Researcher: A tryptophan lies in a loop beside the helices of this site on a bacterial Cro/CI family transcriptional regulator.

The target: MKTSTVIEYYGSQVAVARALGIRAPSVAGWGEHPPMLRQLQIERLTDGALRAEWQPYSQQSQTEKQAQ

The starting binder, an 83-residue minibinder: SVEDLSEEEAEALMERLMRRVMRNARRMKRPGADLEALFEEIRQSLAIIMKIAEISPRLRRKFDKFEDELEKQLNEVARMKAQ

Predicted complex (target, then binder):
């Protein structure tokens, strides 16, 4: 699933964060695809309407490089 | 099935699956790792873990802490494999 598709489904980044029980800045930090864990949560929450895809290796990991 | 387990049995299964997930996430960091197969194993284990987390508030709290750690590990895998 694409991050843009998730945001469109829920209506806003804040709505996505609320549905997942996470902070809105976390959603704002997503790349083209949500982190793999969040894709799995969204798939379950949407009863499969949005599908988790194994492409978790998009650009969002660049920020975590310095936090390590 | 998960519904047939006592809370103690469910917790033991959850802990076993959590260790397996973390091991598979570490294995994804290795050169030549079968990323698709390891991800699919993690997906299957997480489905069971998440179902167990619904049994009690204590198990849900345990899952929340595990979720934070797993997110860190999967983001690290993504960073290492984006090169």

Modeller: That is the target's W54. All structures and binding outcomes here are computed, and none is measured. Each mutant is compared with the working design, the best binder so far.

Researcher: Binder K72, in helix 3, has no stable target contact. Does K72R compromise recognition?

Modeller: No, predicted recognition is unaffected. Arginine finds no steady partner either, so lysine stays.

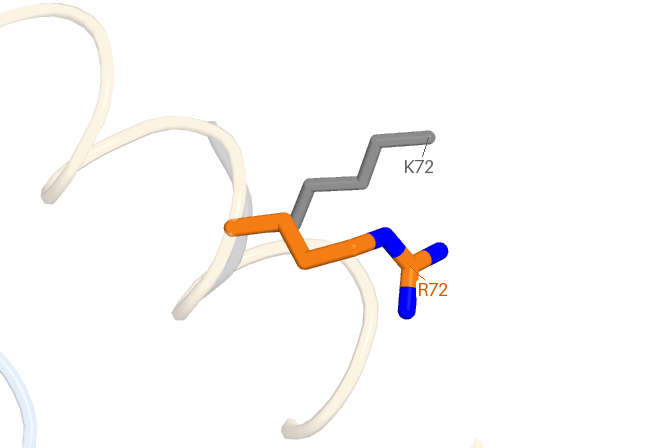
K72R has no target residue close enough to draw; close-ups show old side chains in gray, new ones in orange and target residues in blue. In every panel, a dashed line is a polar contact in that particular model; some don't hold up in repeat predictions, and the text doesn't count them.

Researcher: N75, in helix 3, grazes target P35. Does N75Y help, hurt or do neither?

Modeller: Neither, by prediction, so it is dropped. The tyrosine cannot be placed reliably.

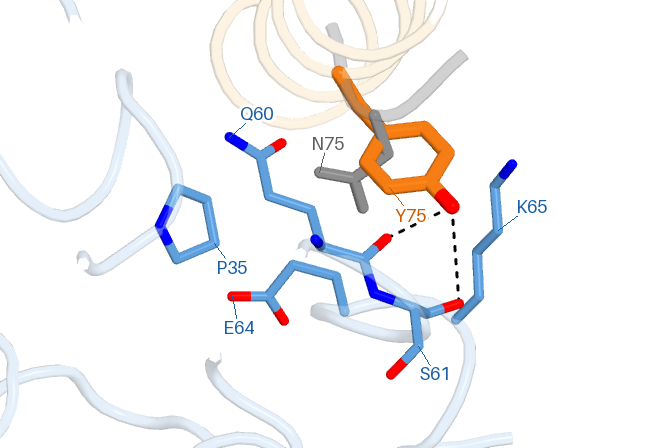
N75Y with target P35, Q60 and S61.

Researcher: Helix 2's R43 rests on target L40, forms a salt bridge with E43, hydrogen-bonds to A52's backbone and sits near the like-charged R51. Does R43M lose affinity?

Modeller: No, predicted affinity is preserved. The binder shifts, methionine meets target Q41, and binder E40 pairs with target R44, perhaps offsetting the lost bridge. Arginine stays.

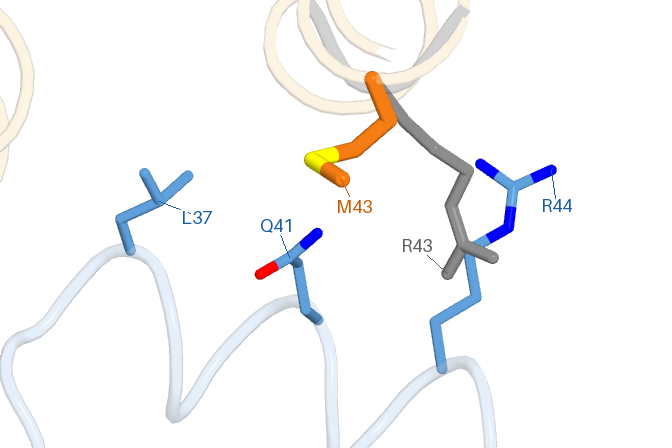
R43M with target L37, Q41 and R44.

Researcher: R79, in helix 3, has no lasting contact. Does R79Y impair recognition?

Modeller: No, modelled recognition is much the same. Tyrosine also goes unpartnered and is not kept.

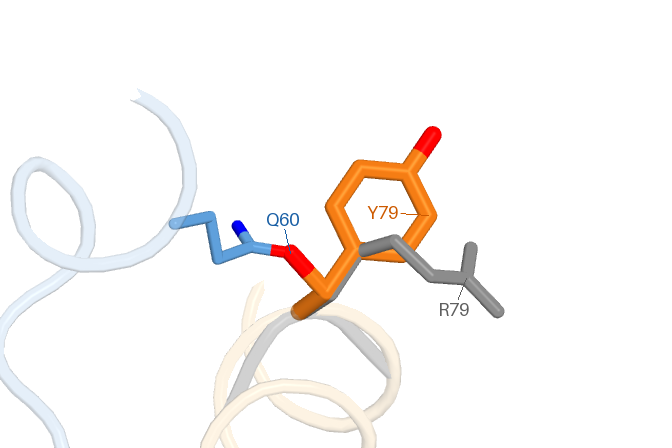
R79Y with target Q60.

Researcher: Rate M28I/F39I/E71W/E76D. Helix 2's F39 lies against target M36, L40 and W54, while helix 3's E71 touches target L37 and pairs with R38. M28 and E76 lack steady contacts.

Modeller: It is predicted to hurt, with no dependable pose. Losing the aromatic ring or the salt bridge could be responsible, but the edits cannot be separated.

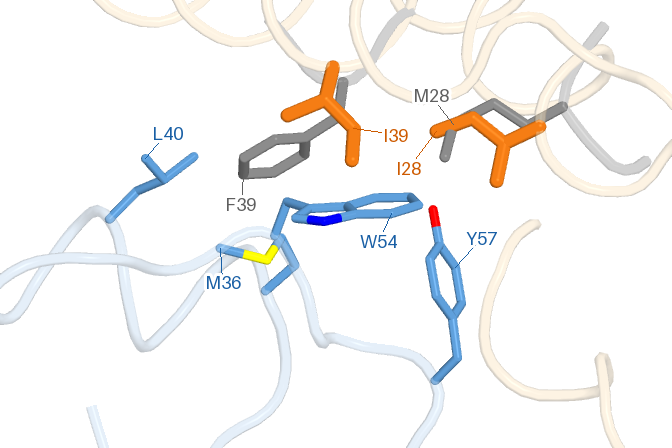
F39I and M28I with target M36, L40, W54 and Y57.

Researcher: L35, in helix 2, leans on target W54. Does L35V cost affinity?

Modeller: No, computed affinity holds. The pose shifts and valine still reaches the ring, so a smaller hydrophobic group seems sufficient. The working design is unchanged.

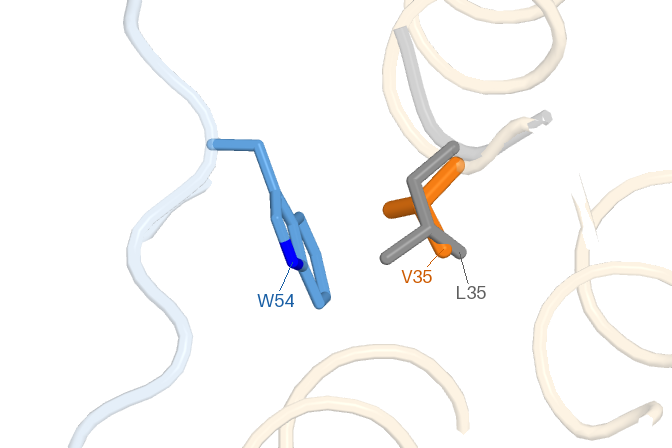
L35V with target W54.

Researcher: F63, in helix 3, makes no stable contact. Does F63Y compromise recognition?

Modeller: No, predicted recognition improves greatly, and this becomes the working design. Tyrosine hydrogen-bonds to target Q41, which binder M50 now touches too, while binder E67 leaves target L37. The added hydroxyl probably gives the glutamine's amide a partner that phenylalanine cannot supply.

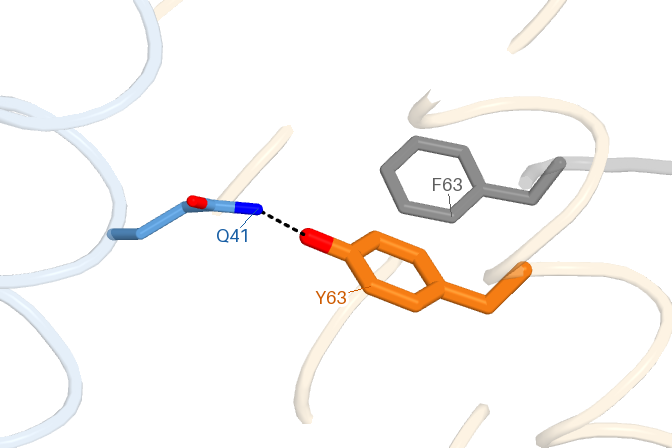
F63Y with target Q41.

Researcher: Nearby E67 pairs with target R38 and hydrogen-bonds to Q41. How does E67S rate?

Modeller: Neutral in the prediction, so it is set aside. The pose shifts and serine keeps the bond to target Q41, suggesting this salt bridge is dispensable.

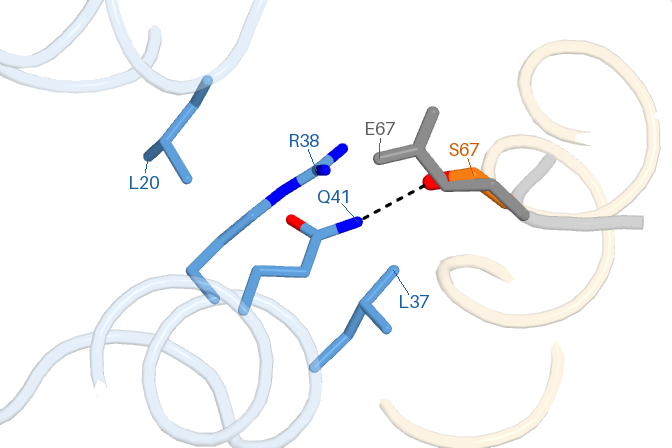
E67S with target L20, L37, R38 and Q41.

Researcher: Does L35V/D64L/E67S/M80A lose affinity? L35 contacts target W54, E67 engages target R38 and Q41, and helix 3's D64 and M80 have no steady partners.

Modeller: No, it gains predicted affinity, and all four edits carry forward. V35 stays on target W54, L64 covers target G21, S67 hydrogen-bonds to target R38 and Q41, and A80 remains free. Binder D68 now pairs with target R38. Leucine may suit the backbone that glycine leaves exposed, but no single edit can take the credit.

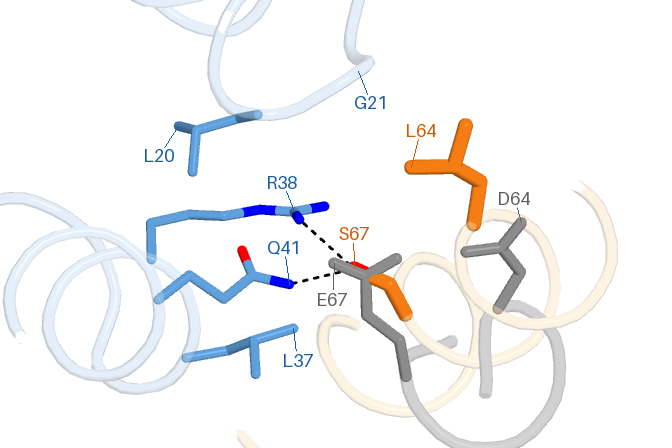
E67S and D64L with target L20, G21, L37, R38 and Q41.

Researcher: Does F39Y/R43L/L64A/K81P weaken recognition? F39 sits on target M36, L40 and W54, R43 on target L40 and E43, and L64 on target G21. K81 has no stable contact.

Modeller: Yes, modelled recognition suffers. The binder shifts, Y39 adds target L37, and L43 touches target L40, Q41 and R44 with no salt bridge. A64 hardly reaches target G21, and binder L46 leaves target L40. Lost packing may contribute, as may proline disturbing helix 3, though P81 makes no steady contact.

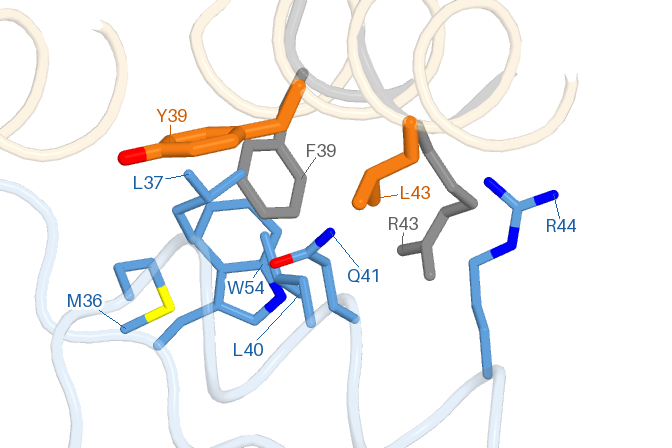
F39Y and R43L with target M36, L37, L40, Q41, R44 and W54.

Researcher: Helix 2's L46 rests against target L40. Rate L46M.

Modeller: The prediction is that it hurts. Methionine only brushes target L40, and binder A47 and M50 lose target R44 and L45, respectively. Branched leucine probably fits here better than a flexible, unbranched chain.

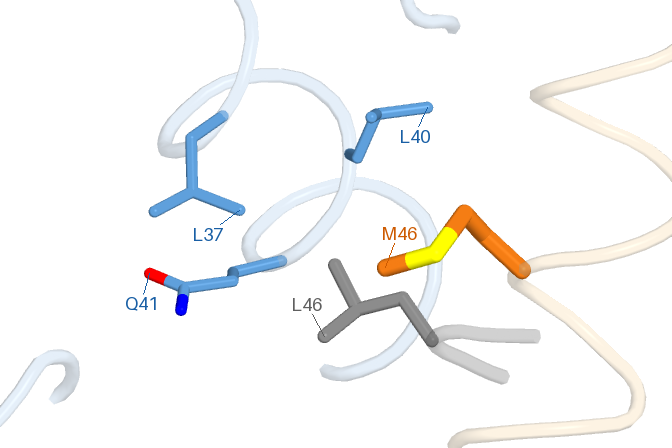
L46M with target L37, L40 and Q41.

Researcher: E36, in helix 2, touches and hydrogen-bonds to target W54. Does E36Y lose affinity?

Modeller: No, expected affinity is preserved. Tyrosine scarcely meets the ring, so that bond appears unnecessary. Glutamate stays.

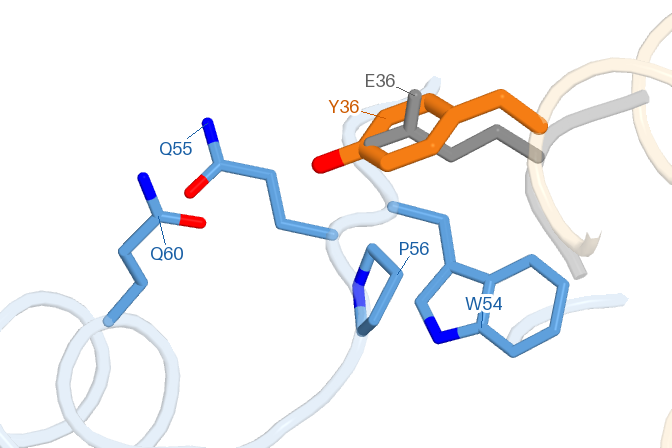
E36Y with target W54, Q55, P56 and Q60.

Researcher: Does R43N/E71Y/K81V/A82Y compromise recognition? R43 engages target L40 and E43, E71 target L37 and R38, and A82 target S61. K81 has no steady partner.

Modeller: Yes, predicted recognition falls sharply, and no reliable pose emerges. Removing both salt bridges is a plausible cause, though the other edits may contribute.

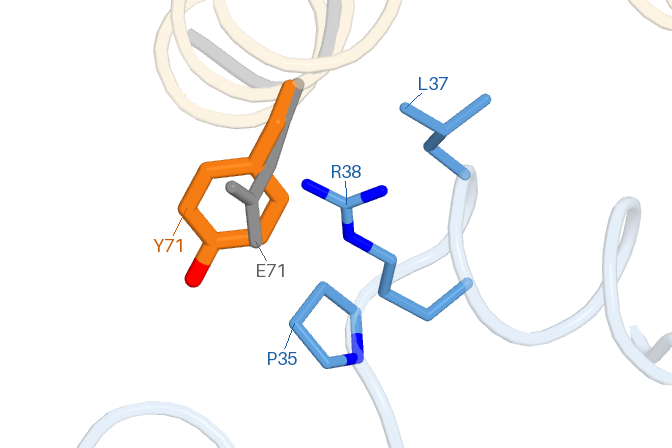
E71Y with target P35, L37 and R38.

Researcher: How does E71F rate alone? The glutamate lies against target L37 and R38, pairing with the arginine.

Modeller: It is predicted to hurt. Phenylalanine contacts target P35, L37 and R38 but cannot form the salt bridge. Binder S67 loses its hydrogen bonds, and D68 its own bridge to target R38. The glutamate likely holds that polar network together.

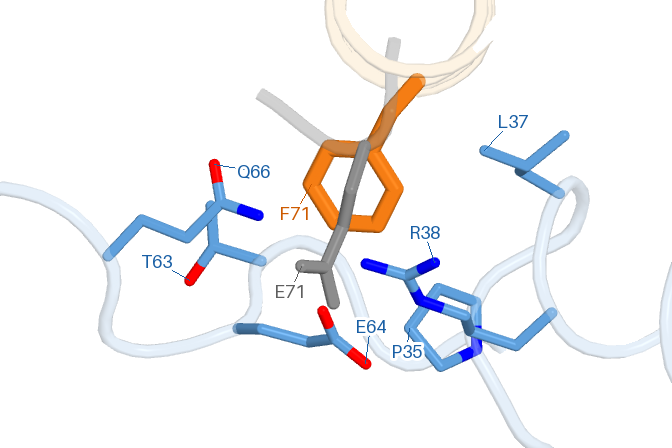
E71F with target P35, L37 and R38.

Researcher: V21, in helix 1, has no stable target contact. Does V21M cost affinity?

Modeller: No, computed affinity rises, and it joins the working design. Methionine makes no steady contact either, but binder L46 gains target L37 and Q41, and binder E71 gains target P35. The effect may come through the binder's internal packing; direct contacts do not explain it.

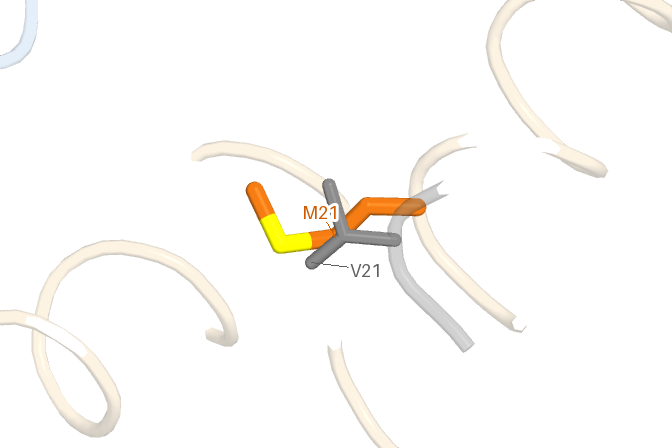
V21M, with no target residue close enough to draw.

Researcher: Does R43F/L64H/D68W/E71M impair recognition? R43 engages target L40 and E43, L64 covers target G21, and D68 and E71 pair with target R38, E71 also touching P35 and L37.

Modeller: Yes, predicted recognition is far poorer. F43 lies on target L40, E43 and R44, H64 grazes target L20, W68 meets target Q66, and M71 meets target L37 and E64. The old residues' salt bridges vanish, as do binder S67's hydrogen bonds. Nonpolar contacts apparently cannot replace that network, although no edit is isolated.

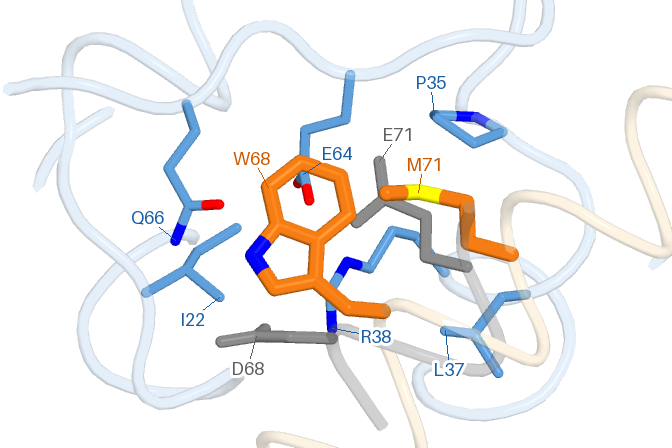
E71M and D68W with target P35, L37, R38, E64 and Q66.

Researcher: Helix 3's V77 touches target W54. Rate V77A.

Modeller: Neutral, as modelled, so valine stays. Alanine hardly reaches the ring, but binder A78 picks up that contact, perhaps compensating.

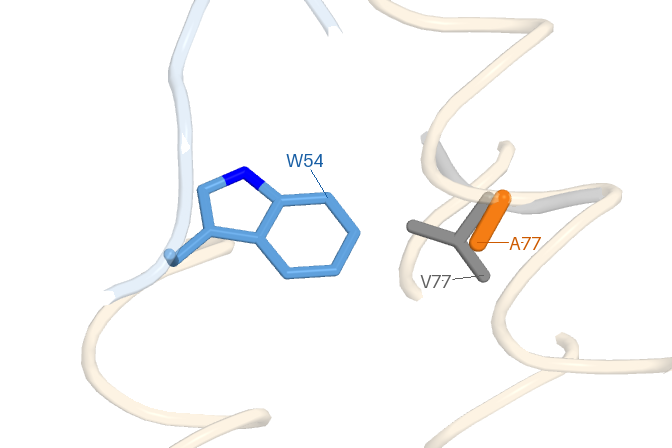
V77A with target W54.

Researcher: Which design is best overall?

Modeller: The one carrying V21M/L35V/F63Y/D64L/E67S/M80A. It is predicted to bind far better than the start, with a confidently modelled interface.

Its sequence: SVEDLSEEEAEALMERLMRRMMRNARRMKRPGADVEALFEEIRQSLAIIMKIAEISPRLRRKYLKFSDELEKQLNEVARAKAQ

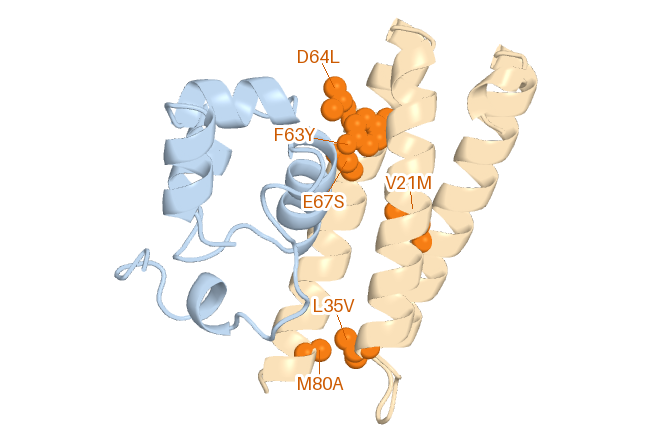
The final complex, with the target pale blue, the binder pale orange and side chains that differ from the start as orange spheres.

Researcher: What does this target want from a binder?

Modeller: The predictions favor a hydrophobic face with well-placed polar partners. Binder F39, L46 and M50 cover the target's helical stretch from M36 to L45, with L70 and L74 on target L37. Nonpolar residues surround target W54, where binder positions 35 and 77 tolerate smaller side chains.

Target Q41 favors a hydrogen-bonding tyrosine at binder position 63, the clearest single gain. Target R38 favors glutamate at 71, supported by S67 and D68. Methionine at 21 seems to help indirectly, while leucine at 64, over target G21, has support only in combination.

The predictions argue against methionine at 46 and against trading the charge at 71 for hydrophobic bulk. Binder R43 tolerated methionine alone, but the combinations replacing it all fared worse, so change it cautiously.